The target was the DUF2750 domain-containing protein from Vibrio caribbeanicus.

Target sequence: MTKLTSDTQANLELFVAETKASQLVWGMRNEEGWLSCDSSEFENSEVMPFWSSEEDAKEHNIEEWADFKVLEIPLDIFVEDWLLTLAEDGVLVGTNWNAQLEGKEVEPQDLAKMYID

Starting binder: PSPSRLVRESRRRGADGGEIVTPIRVREYPPPRDLPYDREGLSPAQRARLDEAEALLEEFRDGPARRYWAVARVLLVDLPDRLDEALAVLLAAQ

Predicted structure:
């Protein structure tokens, strides 16, 4: 079913590989805006989670997250607009969090570098 | 920075059987931004490197190196701390 595991580094690597292949990134939004969370790693930090497949994002579309929709973002828009805005706002990026909300929280700057070469 | 608003708490069963409580927020998607950075705090050497980076950004914006343009812009949010990283990205695209 899901390719995501408790190996959060592997989930990050999968995020980059799959988004390069599909040219899509998946996030969650409702009528009020895009979903973000308080960081579990860094106090006073906000993190916006994204997934590299629709199926893995939809694992979270339950319970308290049910009023959000899973939506695609073109990879070029993600790197050009989203990572820039998140960096300016000091918001971290959650990459392929599994169903237990385990996953890396990365600086947009560090994630962006993974999309060159 | 765009404001975010707390909506509710998510509660899930963790891998160890315990409860994971995660505050959930919503954040508006702000429009694309100019690069708002302050040149006045830079040393002469940093200004020269920034000038070089800006010239390469203009060169790559509408061409095949646009990905490198985009990545360097994200890095330049952290001026001057990531200036050398941004310039290295742009030089690699040449």
């Amino acid at each position: 079913m899901t390719k995501l595991t408790s190996d959060t580094q592997a989930n990050l690597e999968l995020f980059v590989a799959e988004t390069k292949a599909s040219q899509l990134v998946w996030g969650m939004r409702n009528e009020e805006g895009w979903l973000s969370c308080d960081s579990s790693e860094f106090e006073n930090s906000e993190v916006m989670p994204f997934w590299s497949s629709e199926e893995d994002a939809k694992e979270h579309n339950i319970e308290e997250w049910a009023d959000f929709k899973v939506l695609e973002i073109p990879l070029d828009i993600f790197v050009e607009d989203w990572l820039l805005t998140l960096a300016e706002d000091g918001v971290l990026v959650g990459t392929n969090w599994n169903a237990q909300l385990e996953g890396k929280e990365v600086e947009p700057q560090d994630l962006a570098k993974m999309y060159i070469d | 920075p765009s404001p975010s608003r707390l909506v509710r708490e998510s509660r899930r069963r963790g891998a160890d059987g315990g409860e994971i409580v995660t505050p959930i927020r919503v954040r508006e998607y702000p429009p694309p931004r100019d690069l708002p950075y302050d040149r006045e705090g830079l040393s002469p050497a940093q200004r020269a490197r920034l000038d070089e980076a800006e010239a390469l950004l203009e060169e790559f914006r509408d061409g095949p190196a646009r990905r490198y343009w985009a990545v360097a812009r994200v890095l330049l949010v952290d001026l001057p701390d990531r200036l050398d990283e941004a310039l290295a990205v742009l030089l690699a695209a040449q």

All structures and effects on binding described here were predicted by a model, not measured in a laboratory.

## Step 1: R66→Y/L75→K

The double swap R66→Y/L75→K was far inferior to the starting design by the score. In the binder's second helix, R66 had formed a salt bridge with target E80, and L75 had rested against target Q109 and K113. Tyrosine cannot supply that charge, and lysine might repel K113, but the variant could not be placed reliably, so neither explanation could be checked.

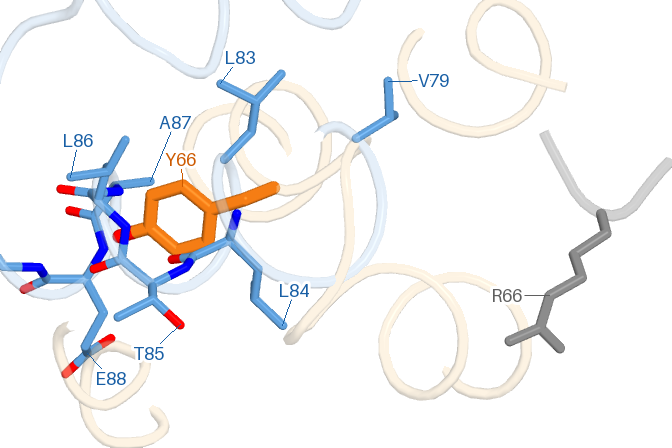
R66→Y laid onto the earlier pose near target V79, L83 and L84, with the old side chain gray, the new one orange and target residues blue. These views use one predicted model apiece and draw its polar contacts as dashes; the text counts only contacts that most of the models share.

## Step 2: R67→K

R67→K left the score essentially unchanged. The helix arginine had paired with target D76, touched V79 and Y115, and hydrogen-bonded to the Y115 backbone. Lysine traded all this for contact with target I116, suggesting that those interactions were replaceable.

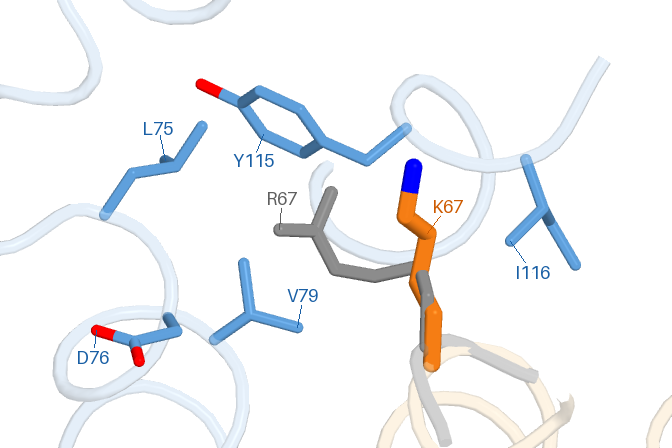
R67→K with target D76, V79, Y115 and I116.

## Step 3: V77→A

V77→A was superior by the score and became the baseline. At the end of the second helix, valine had touched target A87, whereas alanine reached E88 too. Binder D78 lost hold of target Q109, but binder Y29 gained hydrogen bonds to the target backbone at D81 and W82, and the binder's P30 backbone bonded to target T85. The smaller side chain may have let the binder settle closer.

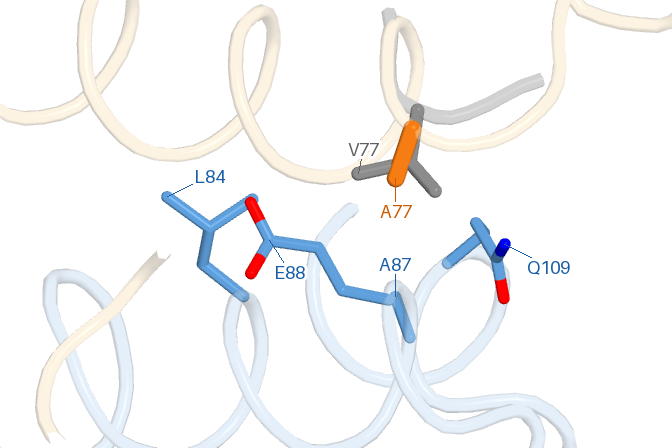
V77→A with target L84, A87, E88 and Q109.

## Step 4: P23→N/L35→Q

The score rated P23→N/L35→Q superior, and both swaps were carried forward. In the binder's second strand, asparagine kept proline's backbone pairing with target D38 and added a side-chain hydrogen bond to it. Binder loop position 35 had no stable contact before or after. The new bond was a plausible cause, though neither swap was tested alone.

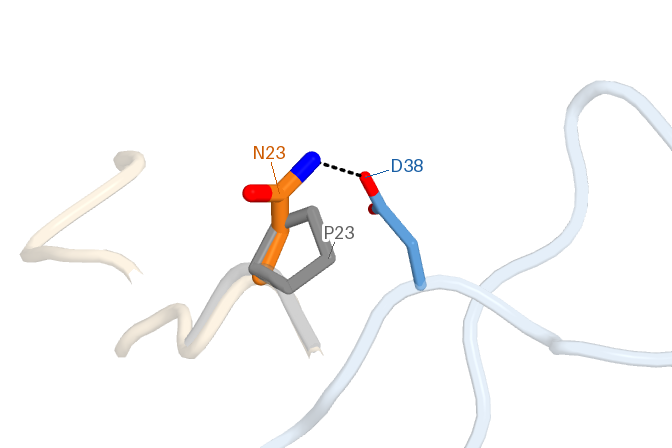
P23→N with target D38.

## Step 5: R5→Q/R66→Y

With R5→Q/R66→Y, the design was inferior to the baseline by the score. Two salt bridges disappeared: glutamine in the first strand only grazed R5's partner, target E32, and tyrosine lay against target D76 instead of E80. Either loss of charge pairing could have mattered.

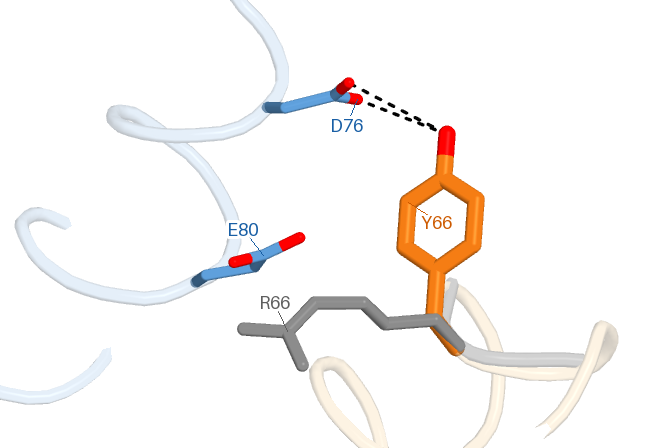
R66→Y with target D76 and E80.

## Step 6: A70→V/V71→Y

A70→V/V71→Y proved far inferior by the score. Valine added target V79 to alanine's contact with E80, while tyrosine met the same target residues as V71: A112, K113 and I116. Elsewhere, binder P30 and R33 lost backbone hydrogen bonds to target T85 and E88. Extra bulk on this helix face may have pushed the partners out of alignment.

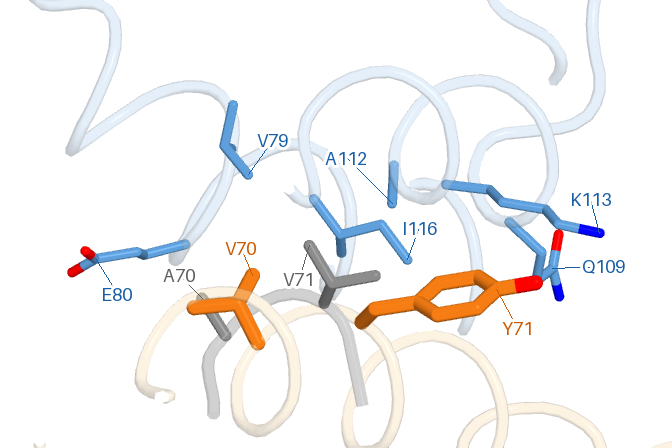
A70→V/V71→Y with target V79, E80, A112, K113 and I116.

## Step 7: P1→I/D78→L

P1→I/D78→L scored about level with the baseline and was not kept. Isoleucine weakened the binder's N-terminal contact with target D89. Leucine removed a loop charge near the similarly negative target E107, but only brushed A87, E88 and Q109. Any relief may have been offset by lost hydrogen bonds from binder S2 and R33.

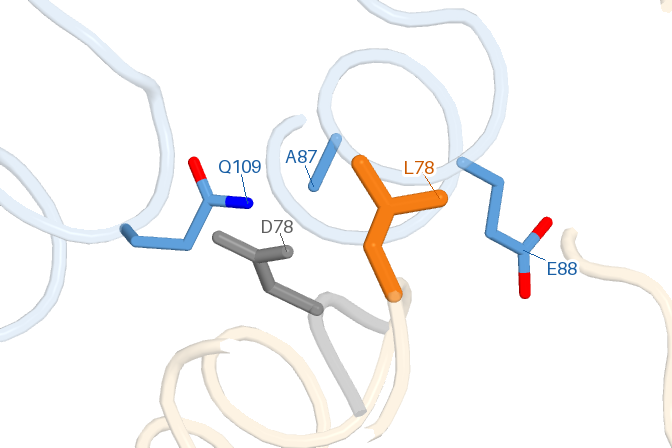
D78→L with target A87, E88 and Q109.

## Step 8: R5→E

The score hardly moved with R5→E. A salt bridge to target E32 became a meeting of like charges, so this pairing apparently contributed little. That made R66→Y the likelier cause of the decline in step 5.

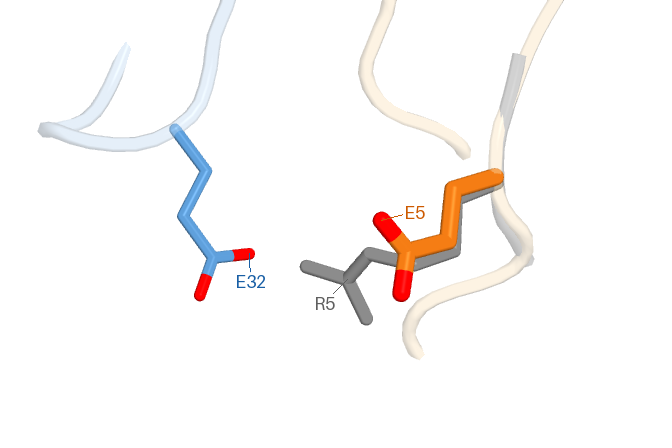
R5→E with target E32.

## Step 9: R66→F

On its own, R66→F was inferior by the score. Phenylalanine still lay against target E80 but could not form the salt bridge, and binder S2, P30 and R33 lost hydrogen bonds. Together with both tyrosine variants, this suggested that the acidic patch suited arginine better than an aromatic ring.

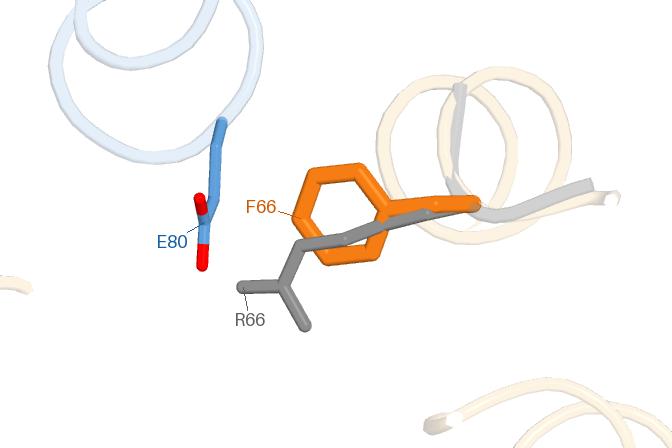
R66→F with target E80.

## Step 10: R27→M/R73→H

R27→M/R73→H came out inferior by the score. Methionine preserved the second strand's backbone pairing with target W34 and its contact with M48, and added V91, but gave up salt bridges to E46 and D89. In the helix, histidine scarcely reached target L84, which R73 had lain against. The greasier contact apparently did not make up for these losses.

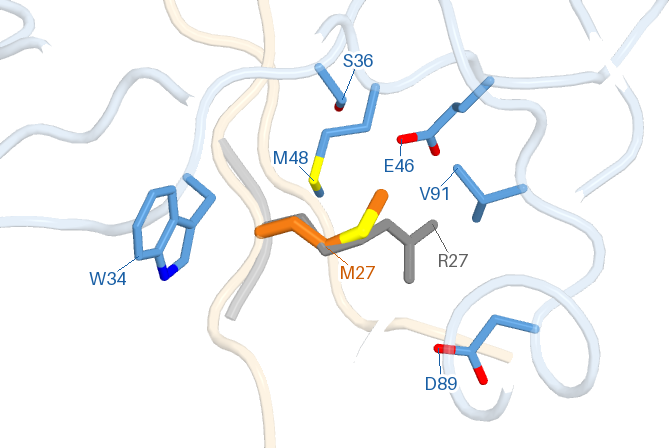
R27→M with target W34, E46, M48, D89 and V91.

## Step 11: Y29→R/A70→L

By the score, Y29→R/A70→L was far inferior. In the loop after the second strand, arginine still touched target W82 and T85 but lacked tyrosine's hydrogen bonds to the D81 and W82 backbone. Leucine stayed against target E80, while binder R66 and R67 lost some packing. As in step 6, enlarging A70 accompanied a large drop, hinting at crowding without isolating it.

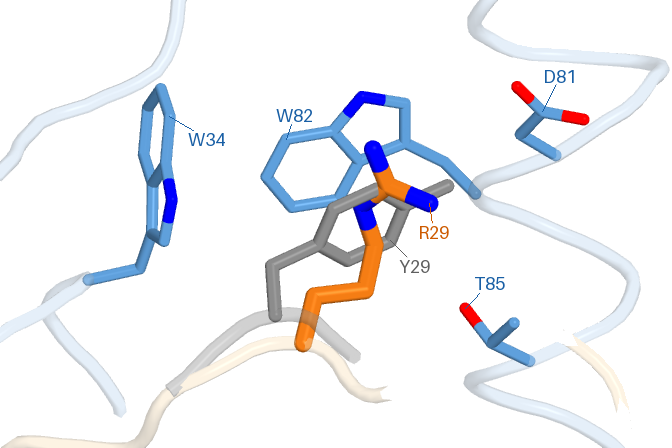
Y29→R with target W34, D81, W82 and T85.

## Step 12: P32→R/V71→T

The swaps P32→R/V71→T gave a design inferior by the score. In the loop, arginine retained proline's contact with target L84 but not D81. Threonine kept valine's neighbors and added a hydrogen bond to the target's A112 backbone. Losing proline's rigidity, or putting a hydroxyl beside the nonpolar target I116, might have outweighed that bond.

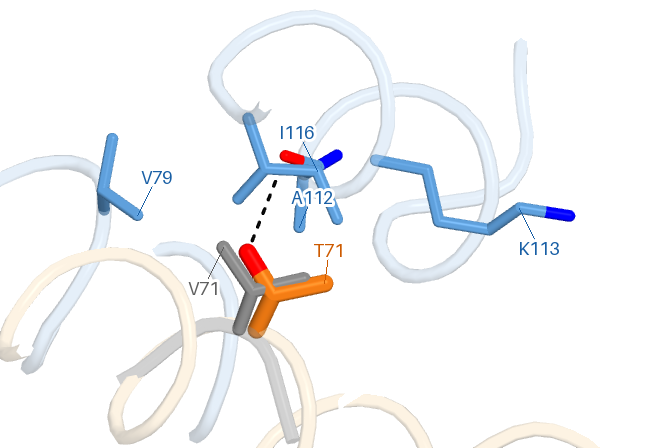
V71→T with target V79, A112, K113 and I116.

## Step 13: R5→Q/I20→R

R5→Q/I20→R made no real difference to the score. Glutamine again gave up the bridge to target E32. In the second strand, I20 had only skimmed target Q100 and L101, whereas arginine lay against L101 and paired with E102. Binder I24 lost some packing, however, and the baseline stayed as it was.

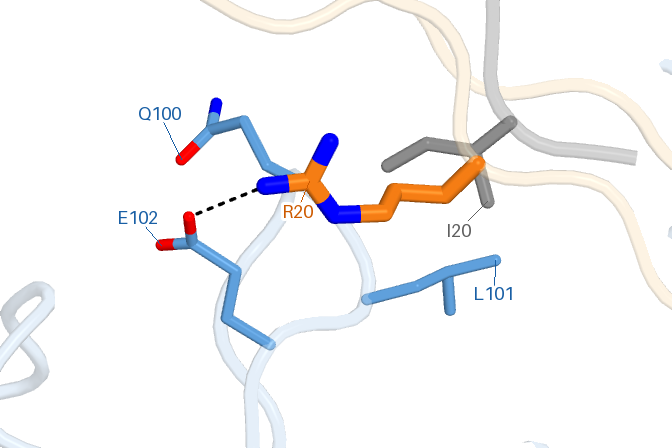
I20→R with target Q100, L101 and E102.

## Step 14: I24→L/P30→S

I24→L/P30→S was superior by the score, and the baseline took on both swaps. Leucine in the second strand kept contact with target L35, E64 and W65 but left F68. Serine retained the loop's backbone bond to target T85 without proline's packing, and binder Y29 lost some interactions. These contacts did not explain the gain.

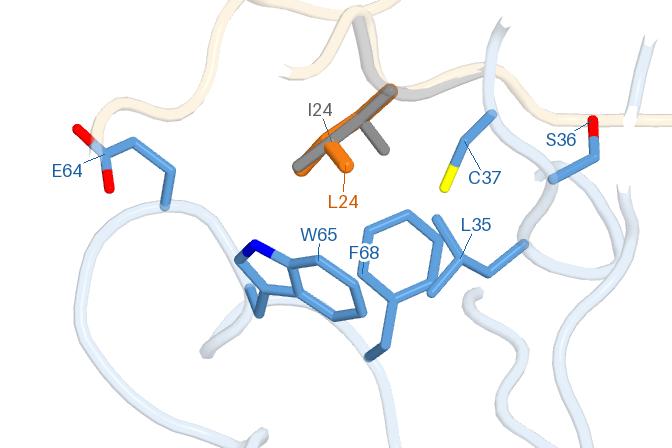
I24→L with target L35, E64, W65 and F68.

## Step 15: L24→Q/Y29→D

The score placed L24→Q/Y29→D as inferior to the new baseline. Glutamine touched target F68 in place of L35, E64 and W65, and aspartate lost tyrosine's contacts with target W82 and T85. Binder R8 also came away from target E64. Both swaps put polar groups where larger nonpolar surfaces had met tryptophans, a likely cost.

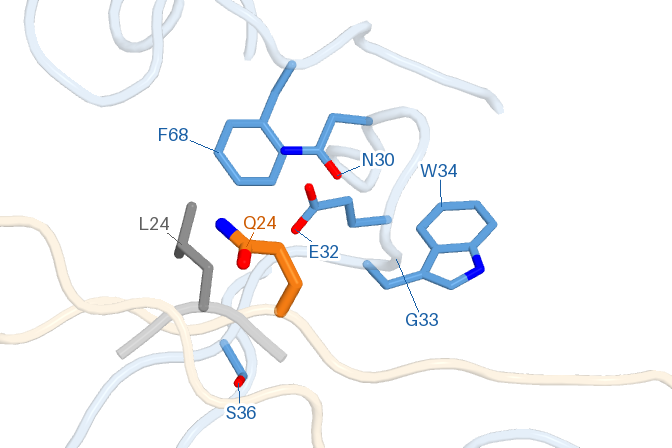
L24→Q with target G33, W34, S36 and F68, the old binder laid onto the new pose.

## Step 16: R8→Y/V89→A

R8→Y/V89→A roughly tied with the baseline and was not adopted. In the first strand, arginine had bonded to the target's E64 backbone and formed a salt bridge with D67. Tyrosine instead hydrogen-bonded to D67 and lay against E64, D67 and F68, perhaps an even trade. In the third helix, alanine nearly lost valine's contact with target I116.

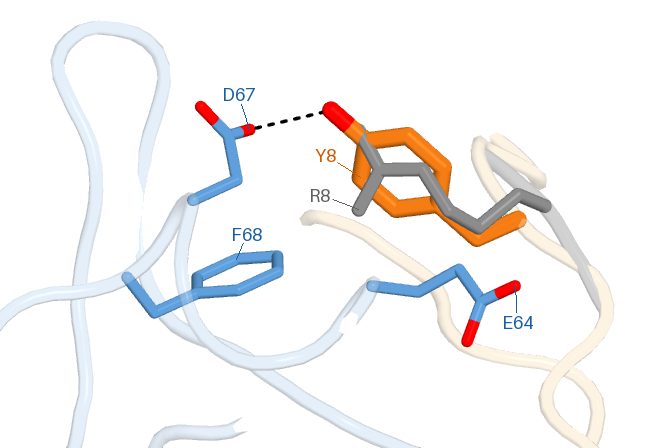
R8→Y with target E64, D67 and F68.

## Step 17: R12→E

The charge reversal R12→E was inferior by the score. This first-strand arginine had hydrogen-bonded to target H60 and the A99 backbone and rested on L101. Glutamate lost these contacts and sat near the acidic target E63 and E64, so repulsion probably added to the cost.

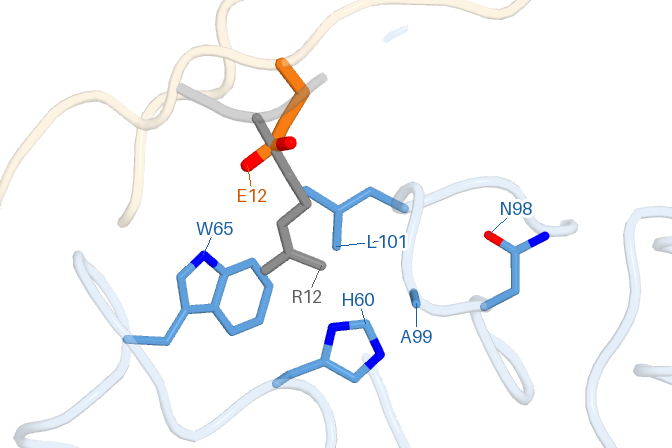
R12→E with target H60, W65, A99 and L101.

## Step 18: R8→L/E9→L

R8→L/E9→L yielded a design inferior by the score. Leucine at binder position 8 still touched target E64 but had no polar group for its backbone or for D67. Position 9 only grazed target E64 either way. Since tyrosine had been tolerated, position 8 seemed to need a hydrogen-bond donor more than a charge, though E9→L may also have contributed.

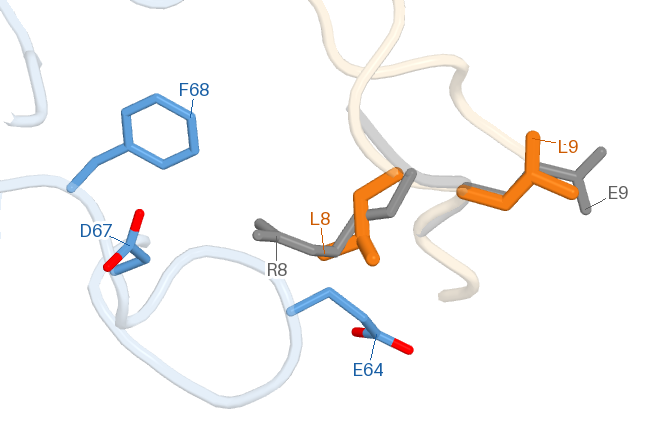
R8→L/E9→L with target E64, D67 and F68.

## Final design and what the target favors

The best design, from step 14, carried P23→N/I24→L/P30→S/L35→Q/V77→A. It was far superior to the start by the score, with a confidently predicted interface.

Final binder: PSPSRLVRESRRRGADGGEIVTNLRVREYSPPRDQPYDREGLSPAQRARLDEAEALLEEFRDGPARRYWAVARVLLADLPDRLDEALAVLLAAQ

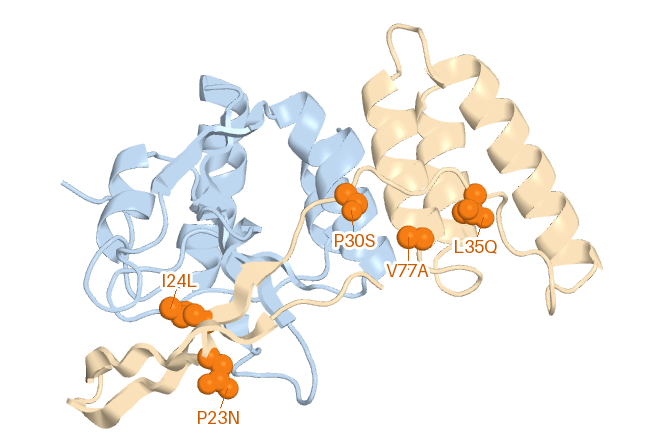
The final complex, with the target pale blue, the binder pale orange and the changed side chains as orange spheres.

The predictions favored a binder strand, positions 23 to 27, paired backbone to backbone with target W34, S36 and D38. Along it, the best design had a hydrogen-bonding asparagine at 23, leucine at 24 against target W65, and arginine at 27 beside target E46. Nearby, the predictions preferred arginine at binder 12, a long hydrogen-bond donor at 8, and tyrosine at 29 against target W82.

On the binder helix, they favored arginine at 66 facing target E80, alanine at 70 and 77, and valine at 71. Binder V74, never varied, sat against target L83, L84 and A112. Evidence for positions 8, 23, 24, 27, 29, 70 and 71 came only from paired swaps and was less certain.

The predictions argued against aromatics at binder 66, extra bulk at 70 and 71, acid at 12, and small polar replacements at 24 and 29. Not every salt bridge mattered: those from binder R5 and R67 could be lost with little predicted effect.